# Side-chain changes in an antibody Fv modelled against a rubrerythrin domain protein

The target was the rubrerythrin diiron-binding domain-containing protein from Aerophobetes bacterium.

Target sequence: MTEKEKLLLALKSALDLEEDFIVKLVPIYQSLVRFSELSEKEKKYVENILSIMESDSVEHKRIVESLIKKIKMEEKDGYQEDAL

Starting Fv, with VH and VL each numbered sequentially: VH: DVQLQESGPSLVKPSQTLSLTCSVTGDSISNDQWSWIRKFPGNRLEYMGFVRYSGFTYYNPSLKSRISITRDTSKNQYYLDLNSVTTEDTATYYCANTDNGYWGQGTLVTVSA VL: DIVLTQSPATLSVTPGNSVSLSCRASQSVIPFLHWYQQKSHESPRLLIKYEDFLESGIPSRFSGSGSGTDFTLSINSVETEDFGMYFCQQDRGRNYTFGGGTKLEIK

All structures and binding outcomes described here were predictions drawn from modelled interfaces, and none was measured.

(1) Computed against the starting design, asparagine in place of VL Lys49 with glutamine in place of VL Arg92 was strongly negative for binding. The lysine had formed a salt bridge with target Glu5, and the arginine with target Glu19 and Glu65. The variant could not be placed reliably on the target, but losing two positive charges opposite acidic residues was a plausible cause.

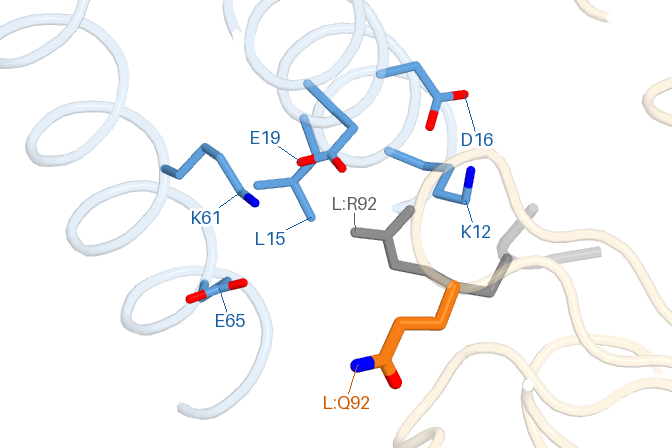
Glutamine (orange) in place of VL Arg92 (gray), with target residues in blue, including Leu15, Glu19 and Glu65. Throughout, dashed lines are the polar contacts of just the one model drawn; only those that persist from model to model count as bonds in the text.

(2) There was reason to expect that lysine in place of VL Phe53 and asparagine in place of VL Arg94 would make binding much weaker. The ring had rested against target Lys4 and Lys72, where another lysine might be repelled, and the arginine had paired with target Asp20. No dependable structure emerged, and the starting sequence remained the working design.

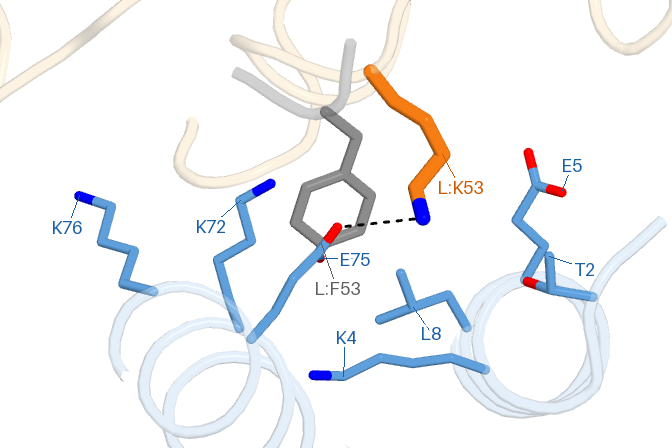
Lysine in place of VL Phe53, with target Lys4, Glu5 and Lys72.

(3) Binding with tyrosine in place of VL Phe32 and phenylalanine in place of VL Tyr96 was predicted to be much weaker. VL Phe32 had lain against target Lys12 and Ile68, while VL Tyr96 only grazed that lysine. An added hydroxyl may have suited the isoleucine poorly, although the new contacts were uncertain and the hydroxyl removed could also have mattered.

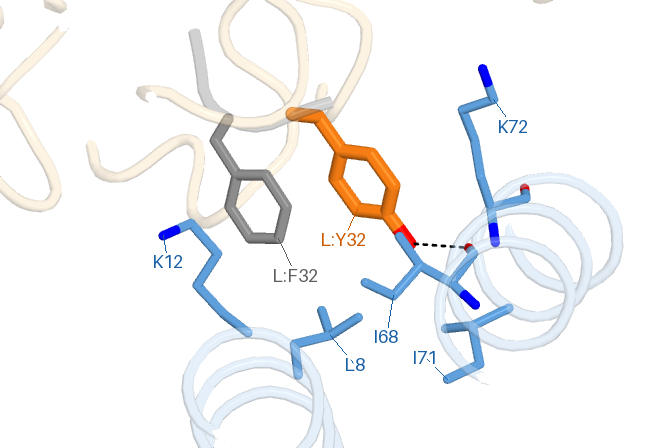
Tyrosine in place of VL Phe32, with target Lys12 and Ile68.

(4) Leucine in place of VH Asn100 with tyrosine in place of VL Phe53 was computed as negative for binding relative to the working design. The asparagine had just reached target Met1, and the phenylalanine had contacted target Lys4 and Lys72. Without a trustworthy model of the variant, these contacts did not explain the loss.

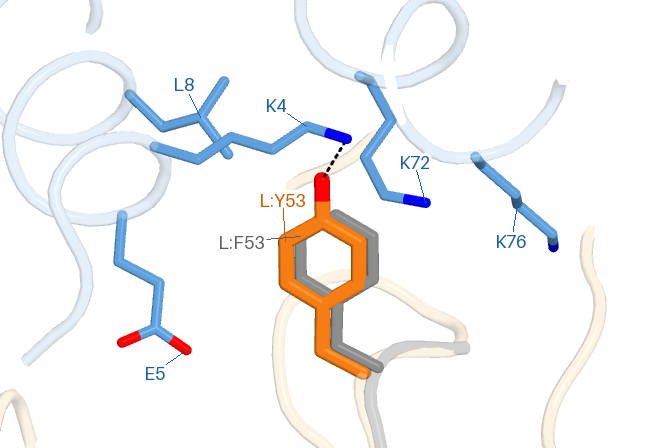
Tyrosine in place of VL Phe53, with target Lys4, Leu8 and Lys72.

(5) Leucines in place of VL Lys49 and VL Arg92 were expected to make binding far weaker. Leucine might have preserved the arginine's nonpolar contact with target Leu15, but could not replace the salt bridges to target Glu5, Glu19 and Glu65. The geometry was unresolved, yet polar and nonpolar replacements had now fared alike, suggesting that at least one charge mattered.

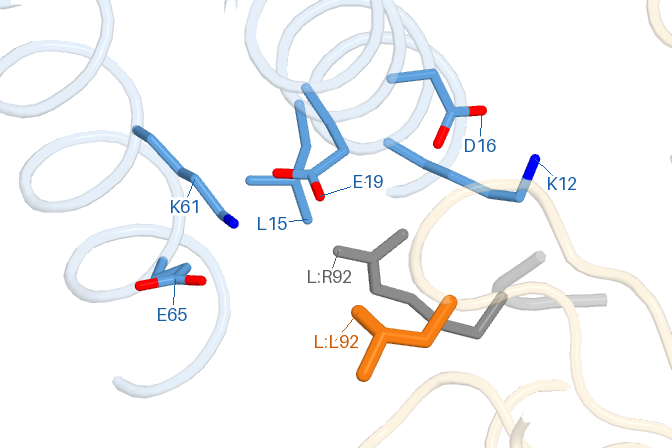
Leucine in place of VL Arg92, with target Leu15, Glu19 and Glu65.

(6) With glutamate in place of VL Tyr50 and alanine in place of VL Gly93, predicted binding was much weaker. The tyrosine had covered target Glu5 and Leu8, and the glycine had brushed target Lys12. No convincing complex was obtained, but glutamate could have sacrificed nonpolar contact while setting one acid beside another.

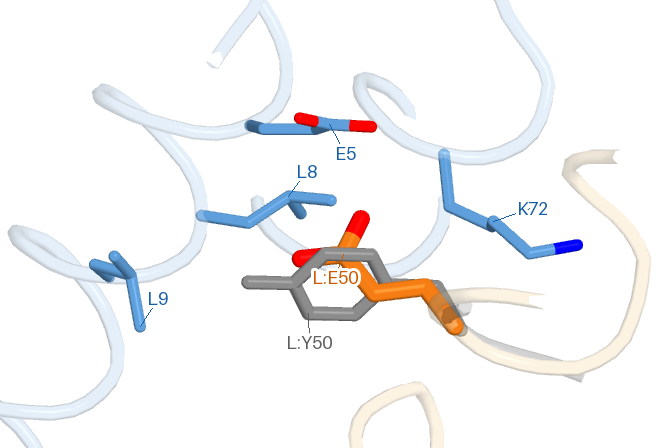
Glutamate in place of VL Tyr50, overlaid on the earlier pose, with target Glu5 and Leu8.

(7) Modelled against the working design, serine in place of VL Tyr50 with asparagine in place of VL Arg92 was strongly negative for binding. Both side chains became shorter, presumably giving up the ring's contact with target Glu5 and Leu8 and the charge pairing with target Glu19 and Glu65. Their new positions could not be established.

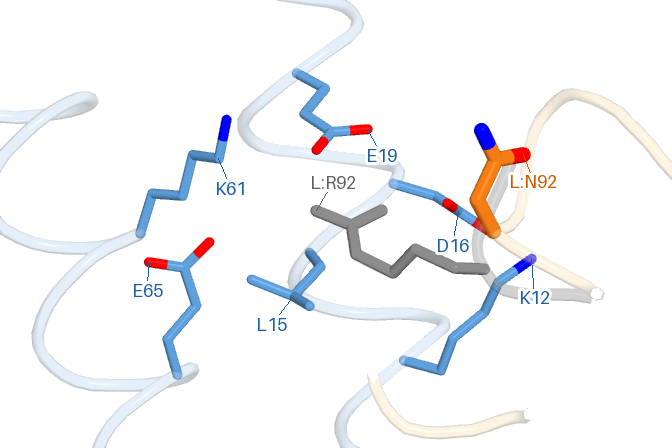
Asparagine in place of VL Arg92, overlaid on the earlier pose, with target Glu19 and Glu65.

(8) There was reason to expect that serine in place of VH Asp32 and tyrosine in place of VL Phe32 would weaken binding. The aspartate had made no lasting target contact, and the variant's placement was uncertain. A second loss involving this tyrosine suggested that target Lys12 and Ile68 preferred phenylalanine, though neither step isolated it.

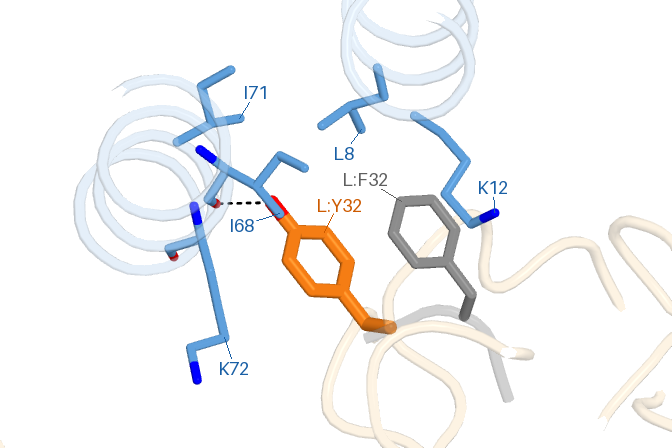
Tyrosine in place of VL Phe32, with target Leu8, Lys12 and Ile68.

(9) Binding with tryptophan in place of VL Pro31 and glycine in place of VL Tyr50 was predicted to be about the same. Tryptophan kept the proline's contacts with target Ile68 and Lys72 and also reached target Leu8, Leu9 and Lys12, perhaps compensating for the missing tyrosine ring. The Fv shifted, gaining a salt bridge from VH Arg52 to target Asp20 but losing those from VL Lys49 to target Glu5 and VL Glu51 to target Lys72. Neither change was kept.

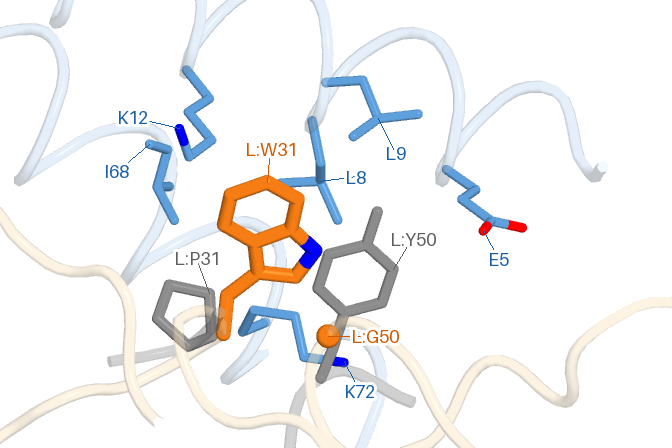
Tryptophan in place of VL Pro31 and glycine in place of VL Tyr50, with target Leu8, Ile68 and Lys72.

(10) Histidine in place of VL Phe32 with isoleucine in place of VL Gly93 was computed as strongly negative for binding. Histidine offered a more polar ring to target Ile68, while isoleucine added bulk where glycine had skimmed target Lys12. Either could have been responsible, and no reliable structure distinguished them.

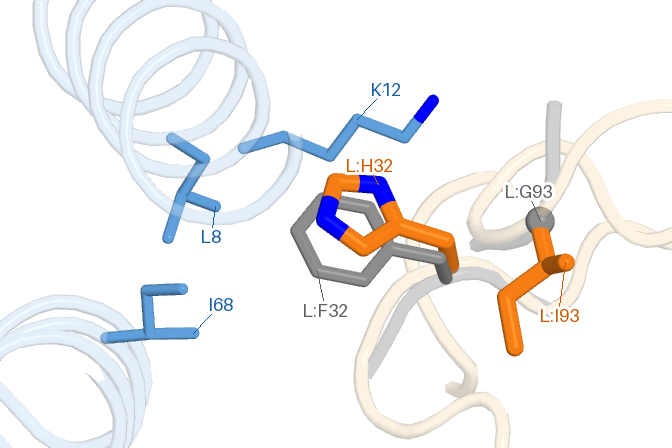
Histidine in place of VL Phe32 and isoleucine in place of VL Gly93, overlaid on the earlier pose, with target Leu8, Lys12 and Ile68.

(11) Leucine in place of VH Asn100 and glutamine in place of VL Glu55 were expected to make binding stronger. Leucine lightly touched target Leu9 as well as Met1. Glutamine hydrogen-bonded to target Glu5, whereas the glutamate had lacked a steady partner, so removing a charge near that acid may have helped. The Fv moved, bringing VH Arg52 against target Asp16 and Asp20 and breaking the bridge from VL Lys49 to target Glu5. Both changes entered the working design.

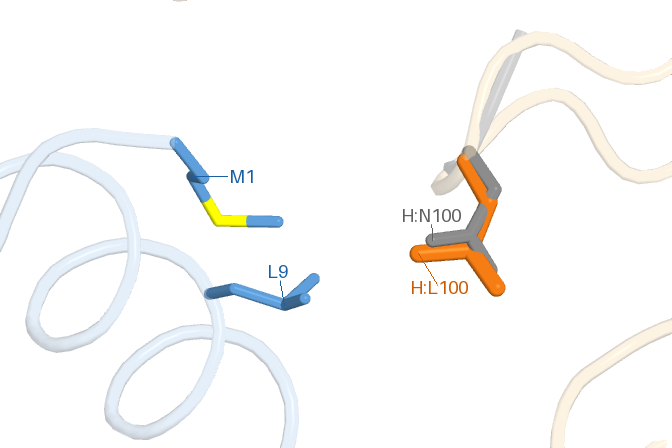
Leucine in place of VH Asn100, with the old binder overlaid on the new pose, beside target Met1 and Leu9.

(12) With threonine in place of VH Tyr58 and glutamate in place of VL Asp52, predicted binding was weaker. The tyrosine had hydrogen-bonded to target Asp20 and leaned on target Lys24, whereas threonine retained only a slight touch on the lysine. Glutamate kept the aspartate's bridge to target Lys72 but approached target Glu75. Lost contact and added repulsion were both plausible causes.

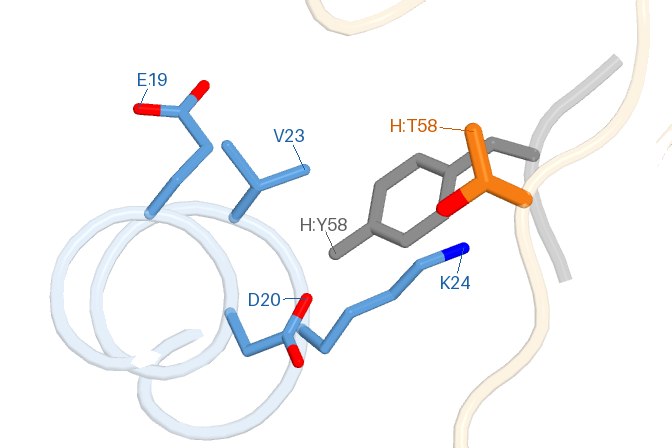
Threonine in place of VH Tyr58, with target Asp20, Val23 and Lys24.

(13) Computed against the working design, valine in place of VL Pro31 with histidine in place of VL Arg94 was positive for binding. Valine preserved the contacts with target Ile68 and Lys72. The arginine had by then been bridging to target Glu19 and touching Val23, whereas histidine lay against target Asp16 and hydrogen-bonded to Asp20. As the Fv shifted, VL Tyr50 regained target Glu5 and VH Arg52 lost contacts with both target aspartates. These exchanges offered no single explanation, and both changes were carried forward.

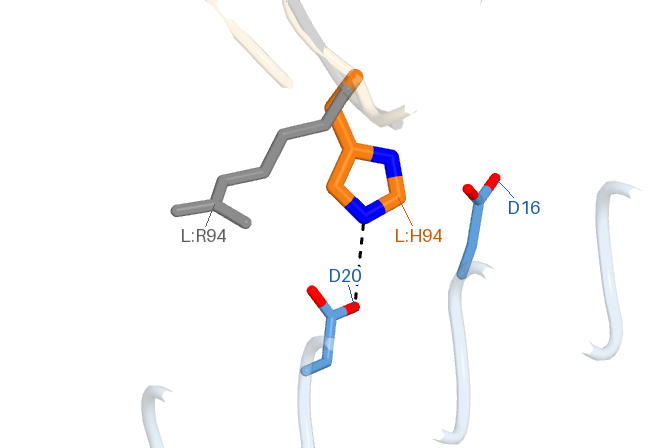
Histidine in place of VL Arg94, with the old binder overlaid on the new pose, beside target Asp16 and Asp20.

(14) There was reason to expect that proline in place of VL Gly93 and asparagine in place of VL His94 would weaken binding. Proline met target Leu15, Asp16 and Glu19, and asparagine kept the hydrogen bond to target Asp20. However, backbone hydrogen bonds from VL Gly93 and VL Asp91 to target Lys12 disappeared, as did the bridge from VL Arg92 to target Glu19. The loop may have needed glycine's flexibility, consistent with steps 6 and 10.

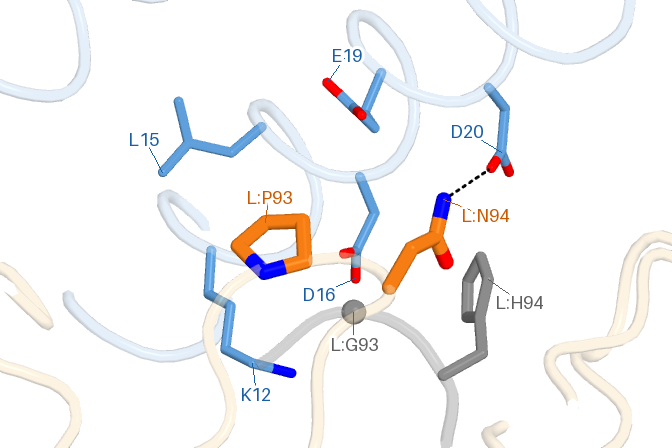
Proline in place of VL Gly93 and asparagine in place of VL His94, with target Lys12, Asp16 and Asp20.

(15) Binding with histidine in place of VL Phe53 and lysine in place of VL Arg92 was predicted to be stronger. Histidine gave up target Leu8 but stayed against target Lys4, Glu5 and Glu75, adding hydrogen bonds to both glutamates and to target Lys72. A polar ring plausibly suited this charged patch. The new lysine lost the arginine's bridge to target Glu19 and scarcely reached Glu65. Elsewhere, VH Arg52 regained its bridge to target Asp20, while the backbone bonds to target Lys12 were lost, so they were apparently dispensable. Both changes were retained.

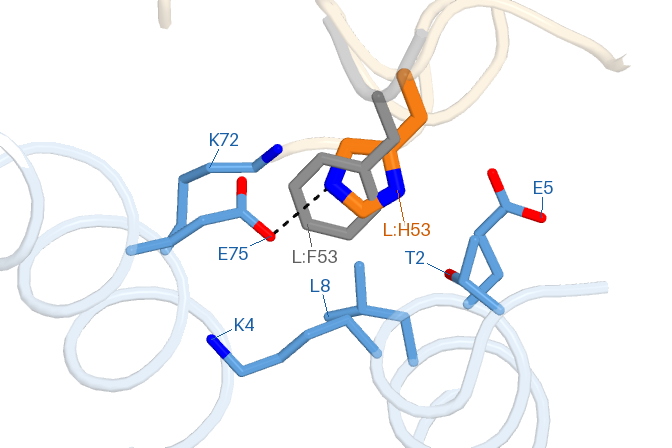
Histidine in place of VL Phe53, with target Lys4, Glu5, Lys72 and Glu75.

(16) Glutamate in place of VL Val31 with arginine in place of VL His53 was computed as strongly negative for binding. No credible arrangement was found. Glutamate may have been unsuitable beside target Ile68, and arginine may have disrupted the histidine's hydrogen bonds while bringing positive charge near target Lys4 and Lys72, echoing step 2.

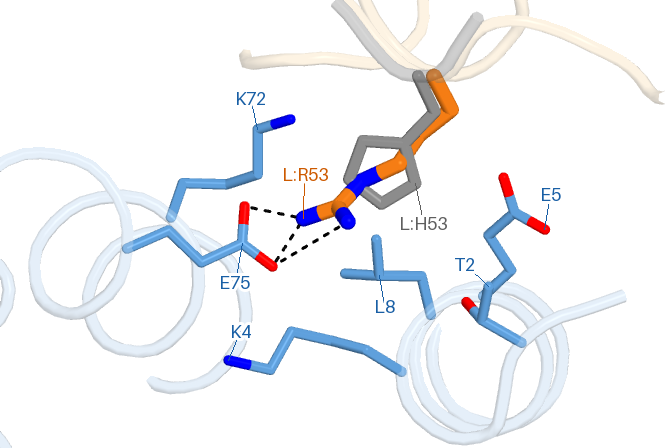
Arginine in place of VL His53, with target Lys4, Glu5 and Lys72.

(17) Isoleucine in place of VH Phe56 and proline in place of VL Asp91 were expected to make binding weaker. Isoleucine still met target Asp20 and Lys24 but missed Leu25, while proline stayed against target Lys12 and added a backbone hydrogen bond. Despite new salt bridges elsewhere, VL Val31 left target Ile68, VH Asp99 left target Leu9, and VL His53 lost its hydrogen bond to target Glu5. These losses may have outweighed the gains.

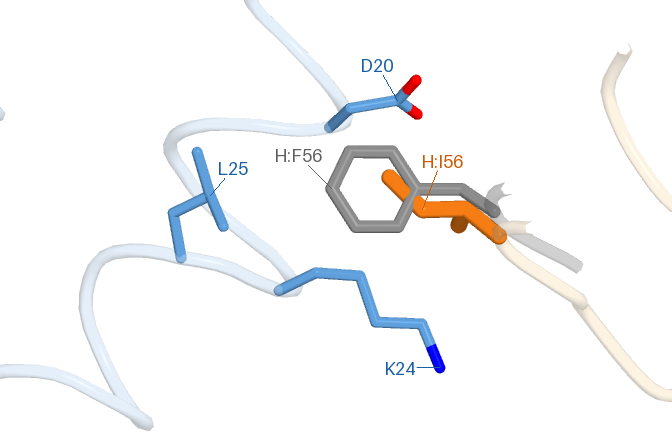
Isoleucine in place of VH Phe56, with target Asp20, Lys24 and Leu25.

(18) With histidine in place of VH Tyr58 and glutamine in place of VL Tyr96, predicted binding was much weaker. VH Tyr58 had hydrogen-bonded to target Asp20 and rested on target Val23 and Lys24, while VL Tyr96 had hydrogen-bonded to target Lys12. Neither replacement held a steady contact, probably for lack of reach, and VH Arg52 lost its bridge to target Asp16.

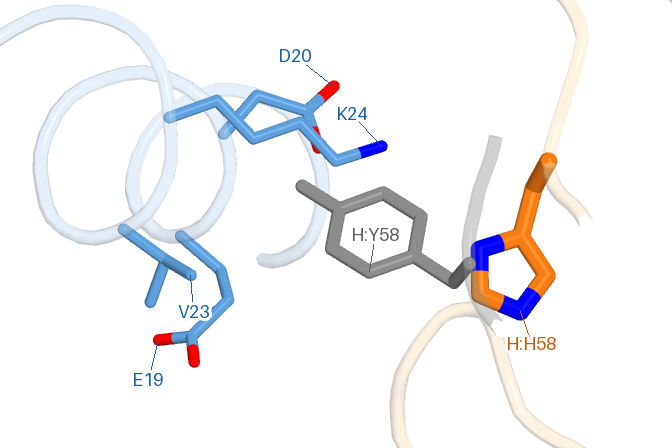
Histidine in place of VH Tyr58, with target Asp20, Val23 and Lys24.

The best design was that of step 15, which had a confidently modelled interface and was predicted to bind far more strongly than the starting Fv. It carried VH Leu100 together with VL Val31, His53, Gln55, Lys92 and His94.

Final sequence: VH: DVQLQESGPSLVKPSQTLSLTCSVTGDSISNDQWSWIRKFPGNRLEYMGFVRYSGFTYYNPSLKSRISITRDTSKNQYYLDLNSVTTEDTATYYCANTDLGYWGQGTLVTVSA VL: DIVLTQSPATLSVTPGNSVSLSCRASQSVIVFLHWYQQKSHESPRLLIKYEDHLQSGIPSRFSGSGSGTDFTLSINSVETEDFGMYFCQQDKGHNYTFGGGTKLEIK

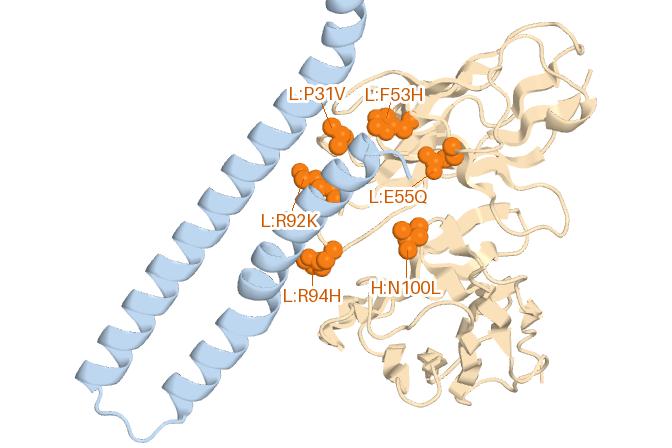
The final complex, with the target pale blue, the binder pale orange and side chains differing from the start as orange spheres.

Because changes came in pairs, preferences at single positions remained inferences. The predictions favored aromatic or nonpolar side chains along the target's helices: VL Val31 and Phe32 at target Ile68, VL Tyr50 at target Leu8, and VH Phe56 and Tyr58 around target Lys24. VH Leu100 added nonpolar contact with target Met1. At charged patches they favored hydrogen-bonding partners, namely VL His53 and Gln55 at target Glu5, VL His94 at target Glu19 and VL Tyr96 at target Lys12. Salt bridges joined VH Arg52 to target Asp16 and Asp20, VL Glu51 to target Lys76, and VL Asp52 to target Lys72.

The predictions disfavored designs with lysine or arginine at VL position 53, an uncharged residue at VL position 92, a more polar ring at VL position 32, or a replacement for VL Gly93. Shortening the interface aromatics also accompanied weaker predicted binding, except where a nearby tryptophan covered the vacated surface or a histidine added hydrogen bonds.